# Designing a minibinder against a Chitinophaga PepSY-like protein

The target was a beta-lactamase-inhibitor-like PepSY-like domain-containing protein from Chitinophaga. All structures and binding outcomes here are computed predictions, untested by experiment.

Target sequence: MKKTVLFLTAALLSTQLLFAGTKELEASSKLKTALDKEFAGASAIKWYSDDNKTFMARFTLREHSVTAYFDGDGNLLATRRYIQEDQLPLVVANKLAKRYPEEKIRWVVEFQSEGSLVYYVTLENASSWKVIKATSSGSLTVHQNMKKA

Starting design, 93 residues: DEPPLKFKFEGDTLVLIFNVKDEEIKSVERLIKRLKKIKGDNVKAERDGNTFIVRVKLPGISEDAKAYIFQRLAIAKSNLAYAKIETLELLSQ

Structure prediction before any mutation:
């Protein structure tokens, strides 16, 4: 599948359009074992798949809402969770405060895969939203910007 | 190396604008056809050459929900490979 088709699918999944056609499923014992191994203590677990090749688990762990992606063999591919702003690396938090002193932090998302850790920070001012992509070492990039209607 | 996806809201309609390679046109059209079958009149699409415009109606969407979708789309745009790693490996072979 081409990168553009994958992006469109992911974009529509993000708006929950594909979830209306995607059925919550009973996970295999392999996937349940993999989840228990990686995320001991997970609760309120729900599994989804659109293609029976990539499996999404949504659950609560240590009071965080977590999304984790597995392949059919039970390998963990990535995680995504919402965190509090005080859980950002100090270098990232300090740079955000210095560069964007007049913007409100709406969400902080931690995305981790294969040893890579990225933070997506959503900022809001009176006229726009921004998503900042930050590395744990303090590199900040304006990833997306959208004016308010 | 892919043209970036652009997205915006026009009222309660999410607008996705993207370019595709010539060999991708049929695959995108098949995906859009599937989405229209699932979502009916809430999904509209048009093509001008290699550019697609896809419109998704979200009646009654709040400003908070628009902001939420915005950040979800921004994150998804950056992380397609991780969400679909198995598919990308198959396509790269």
């Amino acid at each position: 599948m081409k990168k553009t088709v994958l992006f469109l699918t992911a974009a529509l999944l993000s708006t929950q359009l594909l979830f209306a056609g995607t059925k919550e499923l009973e996970a295999s014992s392999k996937l349940k074992t993999a989840l228990d191994k990686e995320f001991a203590g997970a609760s309120a677990i729900k599994w989804y798949s659109d293609d029976n090749k990539t499996f999404m688990a949504r659950f609560t762990l240590r009071e965080h809402s977590v999304t984790a992606y597995f392949d059919g063999d039970g390998n963990l591919l990535a995680t995504r969770r919402y965190i509090q702003e005080d859980q950002l690396p100090l270098v990232v938090a300090n740079k955000l405060a210095k560069r964007y002193p007049e913007e409100k932090i709406r969400w902080v998302v931690e995305f981790q895969s294969e040893g890579s850790l990225v933070y997506y920070v959503t900022l809001e001012n009176a006229s726009s939203w921004k998503v900042i992509k930050a590395t744990s070492s303090g590199s900040l990039t304006v990833h997306q910007n959208m004016k308010k209607a | 190396d892919e043209p970036p996806l652009k997205f915006k809201f026009e009222g309660d309609t999410l607008v996705l604008i993207f370019n595709v390679k010539d060999e991708e046109i049929k695959s995108v059209e098949r995906l859009i056809k599937r989405l229209k079958k699932i979502k009916g009149d809430n999904v509209k699409a048009e093509r001008d050459g290699n550019t697609f415009i896809v419109r998704v109606k979200l009646p009654g969407i709040s400003e908070d929900a628009k902001a939420y979708i915005f950040q979800r789309l921004a994150i998804a745009k950056s992380n397609l490979a991780y969400a679909k790693i198995e598919t990308l490996e198959l396509l790269s072979q």

The binder laid its second helix across the target's strands. From this helix, Phe70 packed against target Trp129, Val131 and Met146, Gln71 hydrogen-bonded to target Tyr82, and Ile75 rested on target Val109 and Tyr120. Elsewhere, binder side chains including Leu5, Leu31 and Leu35 met the target's largely hydrophobic N-terminal segment. Each step was compared with the working design, the best up to that point.

Step 1. Leu31 to Glu and Ala76 to Leu left the score about level. In the first helix, Glu31 kept the old contact with target Leu8, reached target Val5 and hydrogen-bonded to target Thr9. In the second, Leu76 packed on target Phe7 and Ala10, where alanine had made no steady contact. More contact with this segment brought no net benefit, and the starting sequence remained the working design.

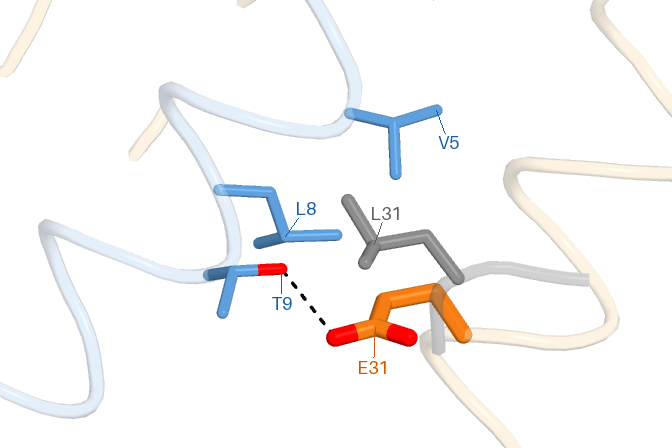
Leu31 to Glu near target Val5, Leu8 and Thr9, with the old side chain gray, the new one orange and target residues blue. Dashes in these pictures mark polar contacts in a single prediction; some don't hold up in repeat predictions, and the text doesn't count them.

Step 2. Asp64 to Trp with Glu86 to Arg was inferior by the score and was dropped. Asp64, in the second helix, gave up a salt bridge with target Arg106 for packing on target Trp107. Position 86, in the third helix, went from no steady contact to grazing target Leu77 and Glu114. The binder shifted, and its Ser78 and Asn79 lost hydrogen bonds to target Lys133 and Tyr120, respectively. Losing the charge pair may have hurt, though neither mutation was tried alone.

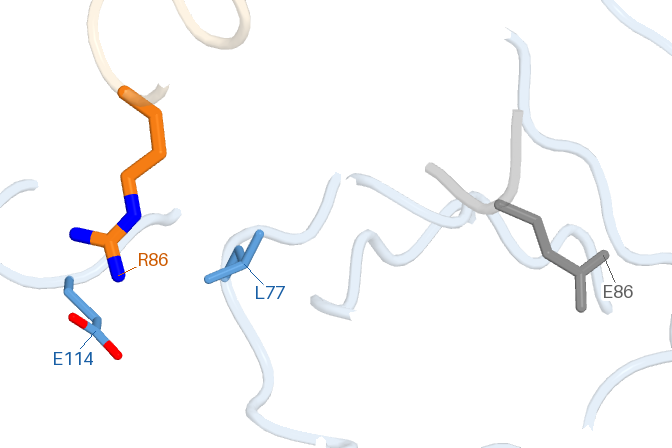
Glu86 to Arg near target Leu77 and Glu114, with the old binder overlaid on the new pose.

Step 3. The score hardly changed with Glu24 to Leu and Arg34 to Asn, both in the first helix. Glu24 had packed on target Lys2, whereas leucine found no steady partner, and neither residue at 34 had one. The binder moved, its Leu31 leaving target Leu8 and its Thr87 meeting target Ala11. The pair was not kept.

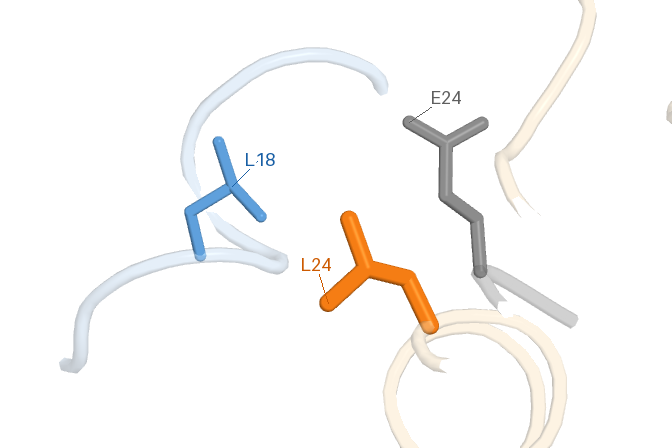
Glu24 to Leu near target Leu18, with the old binder overlaid on the new pose.

Step 4. Leu35 to Phe was neither superior nor inferior, and leucine stayed. Both side chains packed from the first helix onto target Leu12, suggesting that this spot accepted either hydrophobic shape.

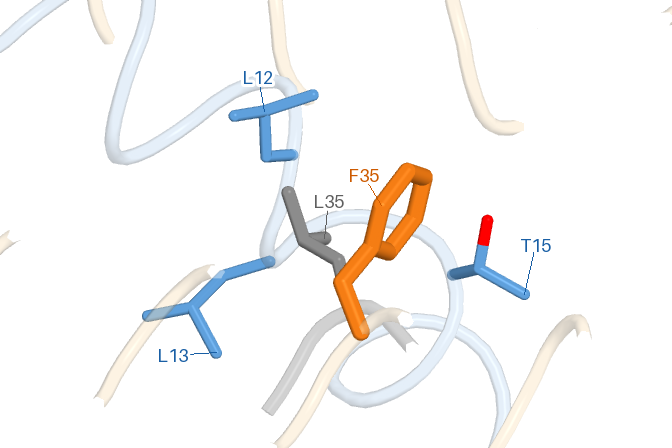
Leu35 to Phe near target Leu12, Leu13 and Thr15, with the old binder overlaid.

Step 5. Glu2 to Asp scored about the same and was set aside. Neither acid in the binder's opening loop held a steady target contact. New packing appeared elsewhere, including binder Ile85 on target Phe55, without a clear benefit.

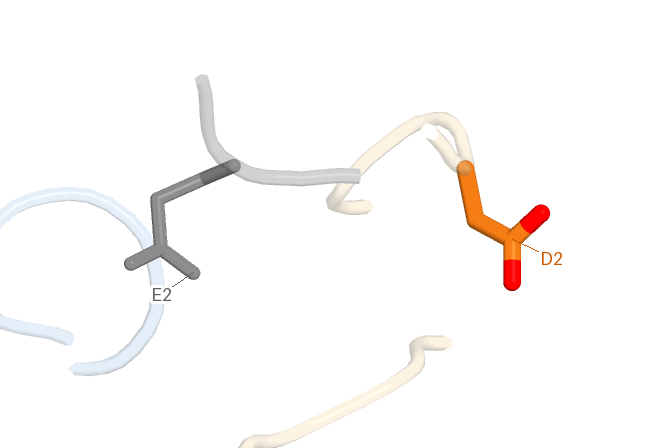
Glu2 to Asp, with the old binder overlaid and no target residue close enough to draw.

Step 6. Glu2 to Thr also made little difference, so glutamate remained. Threonine found no steady partner either, and charge at this loop position appeared unimportant.

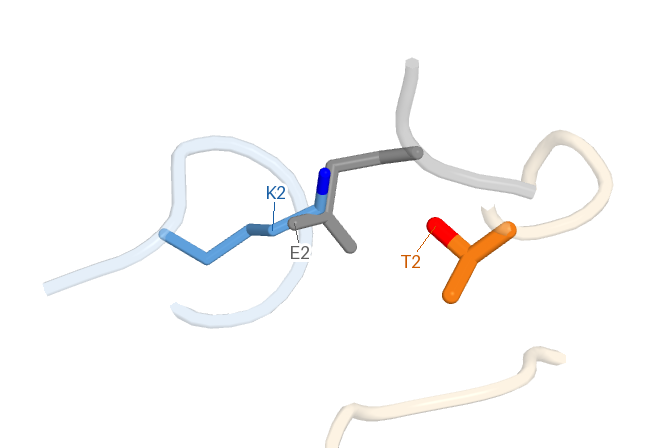
Glu2 to Thr near target Lys2, with the old binder overlaid.

Step 7. Ser27 to Met came out level by the score and was not adopted. Serine had only brushed target Val5 from the first helix, and the longer methionine made no lasting contact. The pose shifted and binder Leu31 again left target Leu8, a contact that seemed dispensable.

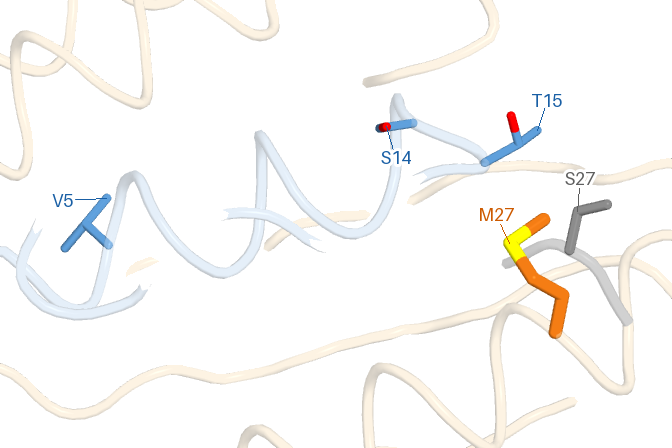
Ser27 to Met near target Val5, Ser14 and Thr15.

Step 8. With Ala83 to Asn, the score was essentially unchanged, and alanine stayed. Neither residue engaged the target steadily from this third-helix position. Binder Ser78 lost its hydrogen bond to target Lys133 at no evident cost.

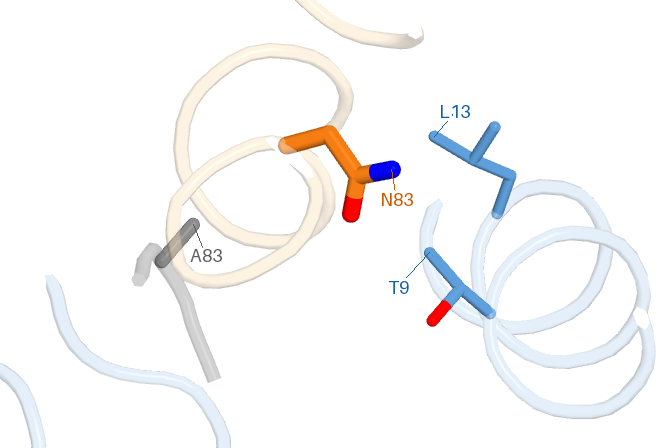
Ala83 to Asn near target Thr9 and Leu13, with the old binder overlaid.

Step 9. Lys39 to Leu roughly tied with the working design and was left behind. This first-helix lysine had skimmed target Gln16, while leucine had no steady contact. Binder Ser78 traded its hydrogen bonds with target Tyr120 and Lys133 for one with target His143, suggesting it had no strongly preferred partner.

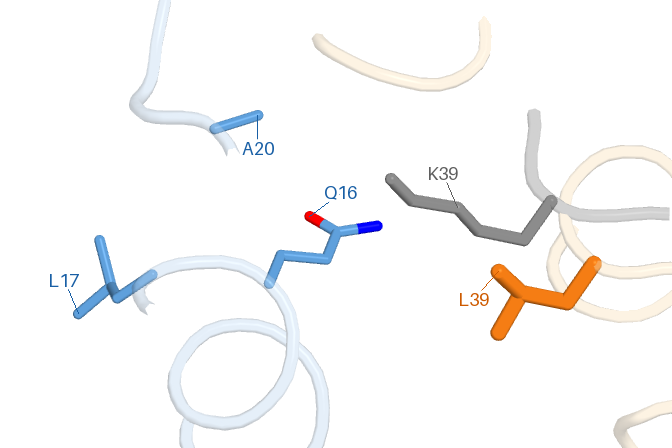
Lys39 to Leu near target Gln16, Leu17 and Ala20.

Step 10. Leu5 to Met and Leu31 to Pro produced no clear change in the score. In the first strand, Met5 kept the packing on target Phe7 and added target Leu8. Pro31 lost target Leu8 and only grazed target Leu12. Proline usually strains a helix, yet the pair was tolerated, though not kept.

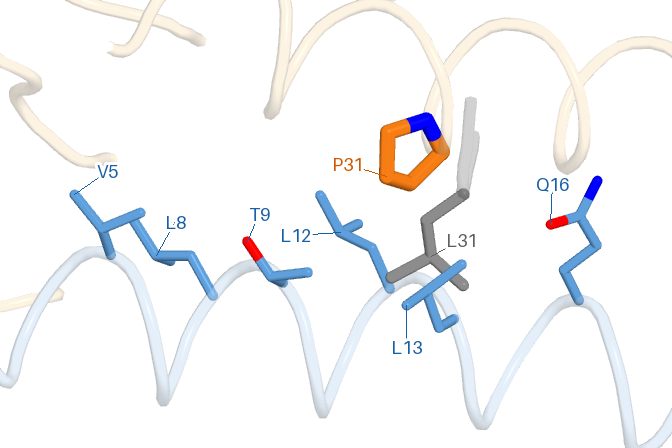
Leu31 to Pro near target Val5, Leu8, Thr9 and Leu12.

Step 11. Arg34 to Lys with Ser78 to Asp was superior by the score and became the working design. Position 34 had no steady contact before or after. In the loop following the second helix, Asp78 kept serine's hydrogen bond to target Tyr120, added packing on target Lys133 and His143, and turned the hydrogen bond with that lysine into a salt bridge. Placing an acid beside a positive charge plausibly helped, but the mutations came together and the pose also shifted.

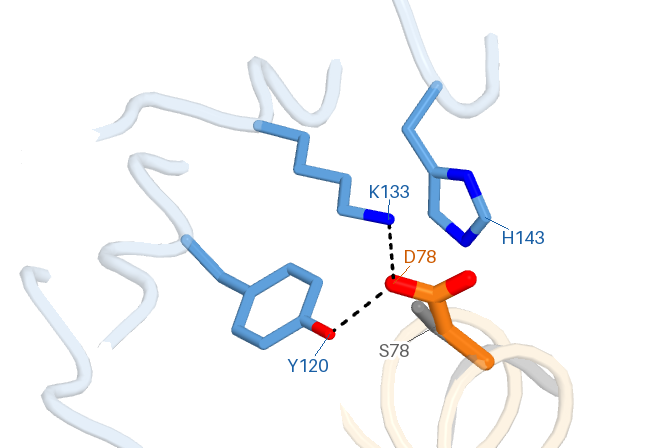
Ser78 to Asp near target Tyr120, Lys133 and His143.

Step 12. Lys34 to Arg and Ala81 to Ser scored on a par with the working design, which was retained. The binder shifted, but neither position had a steady contact before or after. Restoring arginine without an evident penalty hinted that Asp78 had mattered more in step 11, although the accompanying third-helix serine blurred the comparison.

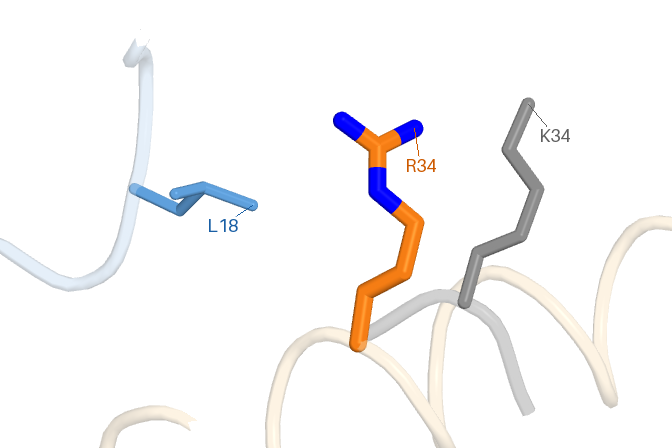
Lys34 to Arg near target Leu18.

Step 13. Leu88 to Ile proved far superior by the score and was carried forward. In the third helix, leucine had brushed target Phe19 and Asp50, and isoleucine brushed only Asp50, so direct contact did not explain the gain. The binder repositioned: its Lys34 now formed a salt bridge and a backbone hydrogen bond with target Asp50, and its Lys77 bonded to the backbone of target His143. Meanwhile, binder Asp78 lost its hold on target Tyr120 and its packing on target Lys133. Isoleucine branches close to the backbone, which may have altered how the helix settled.

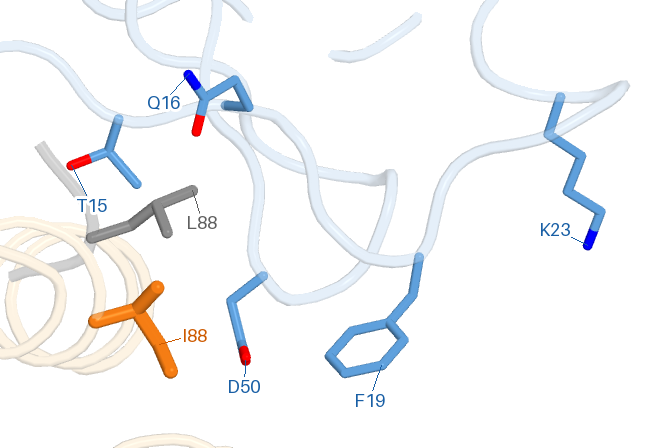
Leu88 to Ile near target Thr15, Gln16, Phe19, Lys23 and Asp50.

Step 14. Ile88 to Val left the score much as it was, and isoleucine stayed. Valine likewise just grazed target Asp50. Both residues branch at the beta carbon, suggesting that this shape mattered more than length.

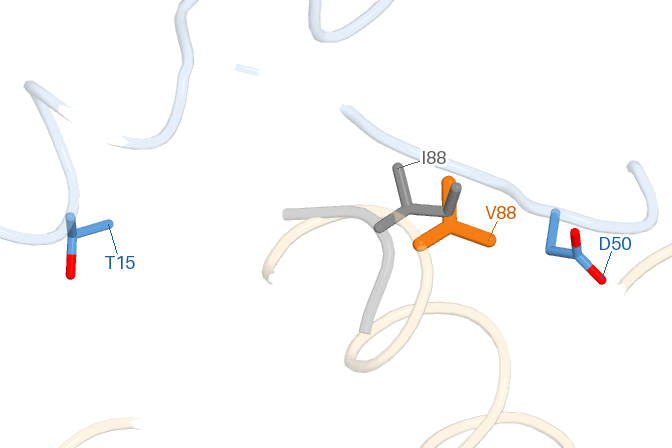
Ile88 to Val near target Thr15 and Asp50.

Step 15. Lys34 to Asn plus Arg72 to Asp gave an inferior score and was discarded. In the second helix, Arg72 had sat near two like charges, target Arg58 and Arg80, and aspartate formed a salt bridge with the latter. However, Asn34 lost both links to target Asp50, the pose shifted, and binder Lys84 lost its salt bridge with target Asp51. Those losses may have outweighed the new pair. Asparagine had been tolerated in step 3, when position 34 had no partner to lose.

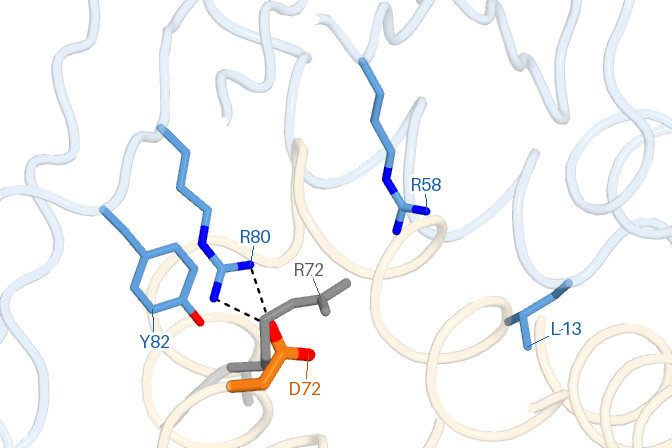
Arg72 to Asp near target Arg58, Arg80 and Tyr82.

Step 16. The design with Lys77 to Phe and Glu89 to Gln was inferior by the score and was not kept. Lys77, in the second helix, had hydrogen-bonded to target Gln144 and the backbone of target His143, while phenylalanine made no steady contact. In the third helix, Gln89 still packed on target Tyr48 and Met56 but, being neutral, lost the salt bridge with target Arg58. Binder Lys84 also lost its bridge to target Asp51. Any of these polar losses could have contributed.

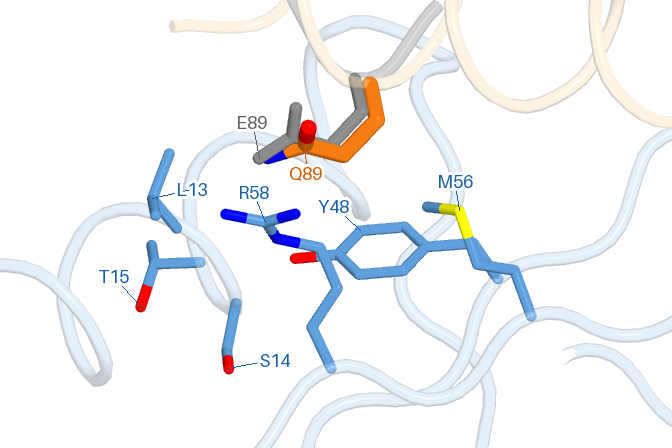
Glu89 to Gln near target Tyr48, Met56 and Arg58.

The best design came from step 13 and carried Arg34 to Lys, Ser78 to Asp and Leu88 to Ile. It was far superior to the start by the score, with a confidently predicted interface.

Final design: DEPPLKFKFEGDTLVLIFNVKDEEIKSVERLIKKLKKIKGDNVKAERDGNTFIVRVKLPGISEDAKAYIFQRLAIAKDNLAYAKIETIELLSQ

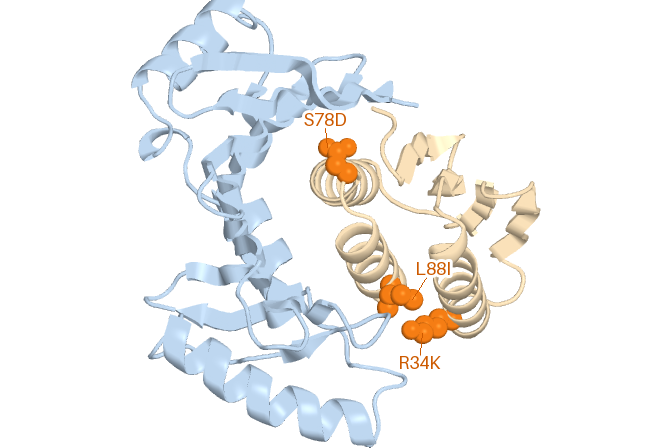
The final complex, with the target pale blue, the binder pale orange and side chains that differ from the start as orange spheres.

The predictions favored a binder that covered the target's strands with its second and third helices. Binder Tyr68, Phe70 and Ile75 supplied aromatic and hydrophobic packing around target Trp107, Trp129, Val131 and Val109, binder Gln71 bonded to target Tyr82, and binder Ile85 rested on target Phe55 and Met56. These positions were never varied, so their importance is inferred from contacts.

Around that core, the models favored complementary charges: binder Lys34 and Lys84 facing target Asp50 and Asp51, and binder Asp64, Glu86 and Glu89 facing target Arg106, Arg80 and Arg58, respectively. They also favored a hydrogen-bond donor at binder position 77 and isoleucine or valine at 88. Asp78 arrived with a gain but had no steady contact in the final pose. Extra packing on the target's N-terminal segment brought no predicted benefit, and the main thing to avoid was removing established salt bridges, which happened in every inferior design, though always with two mutations at once.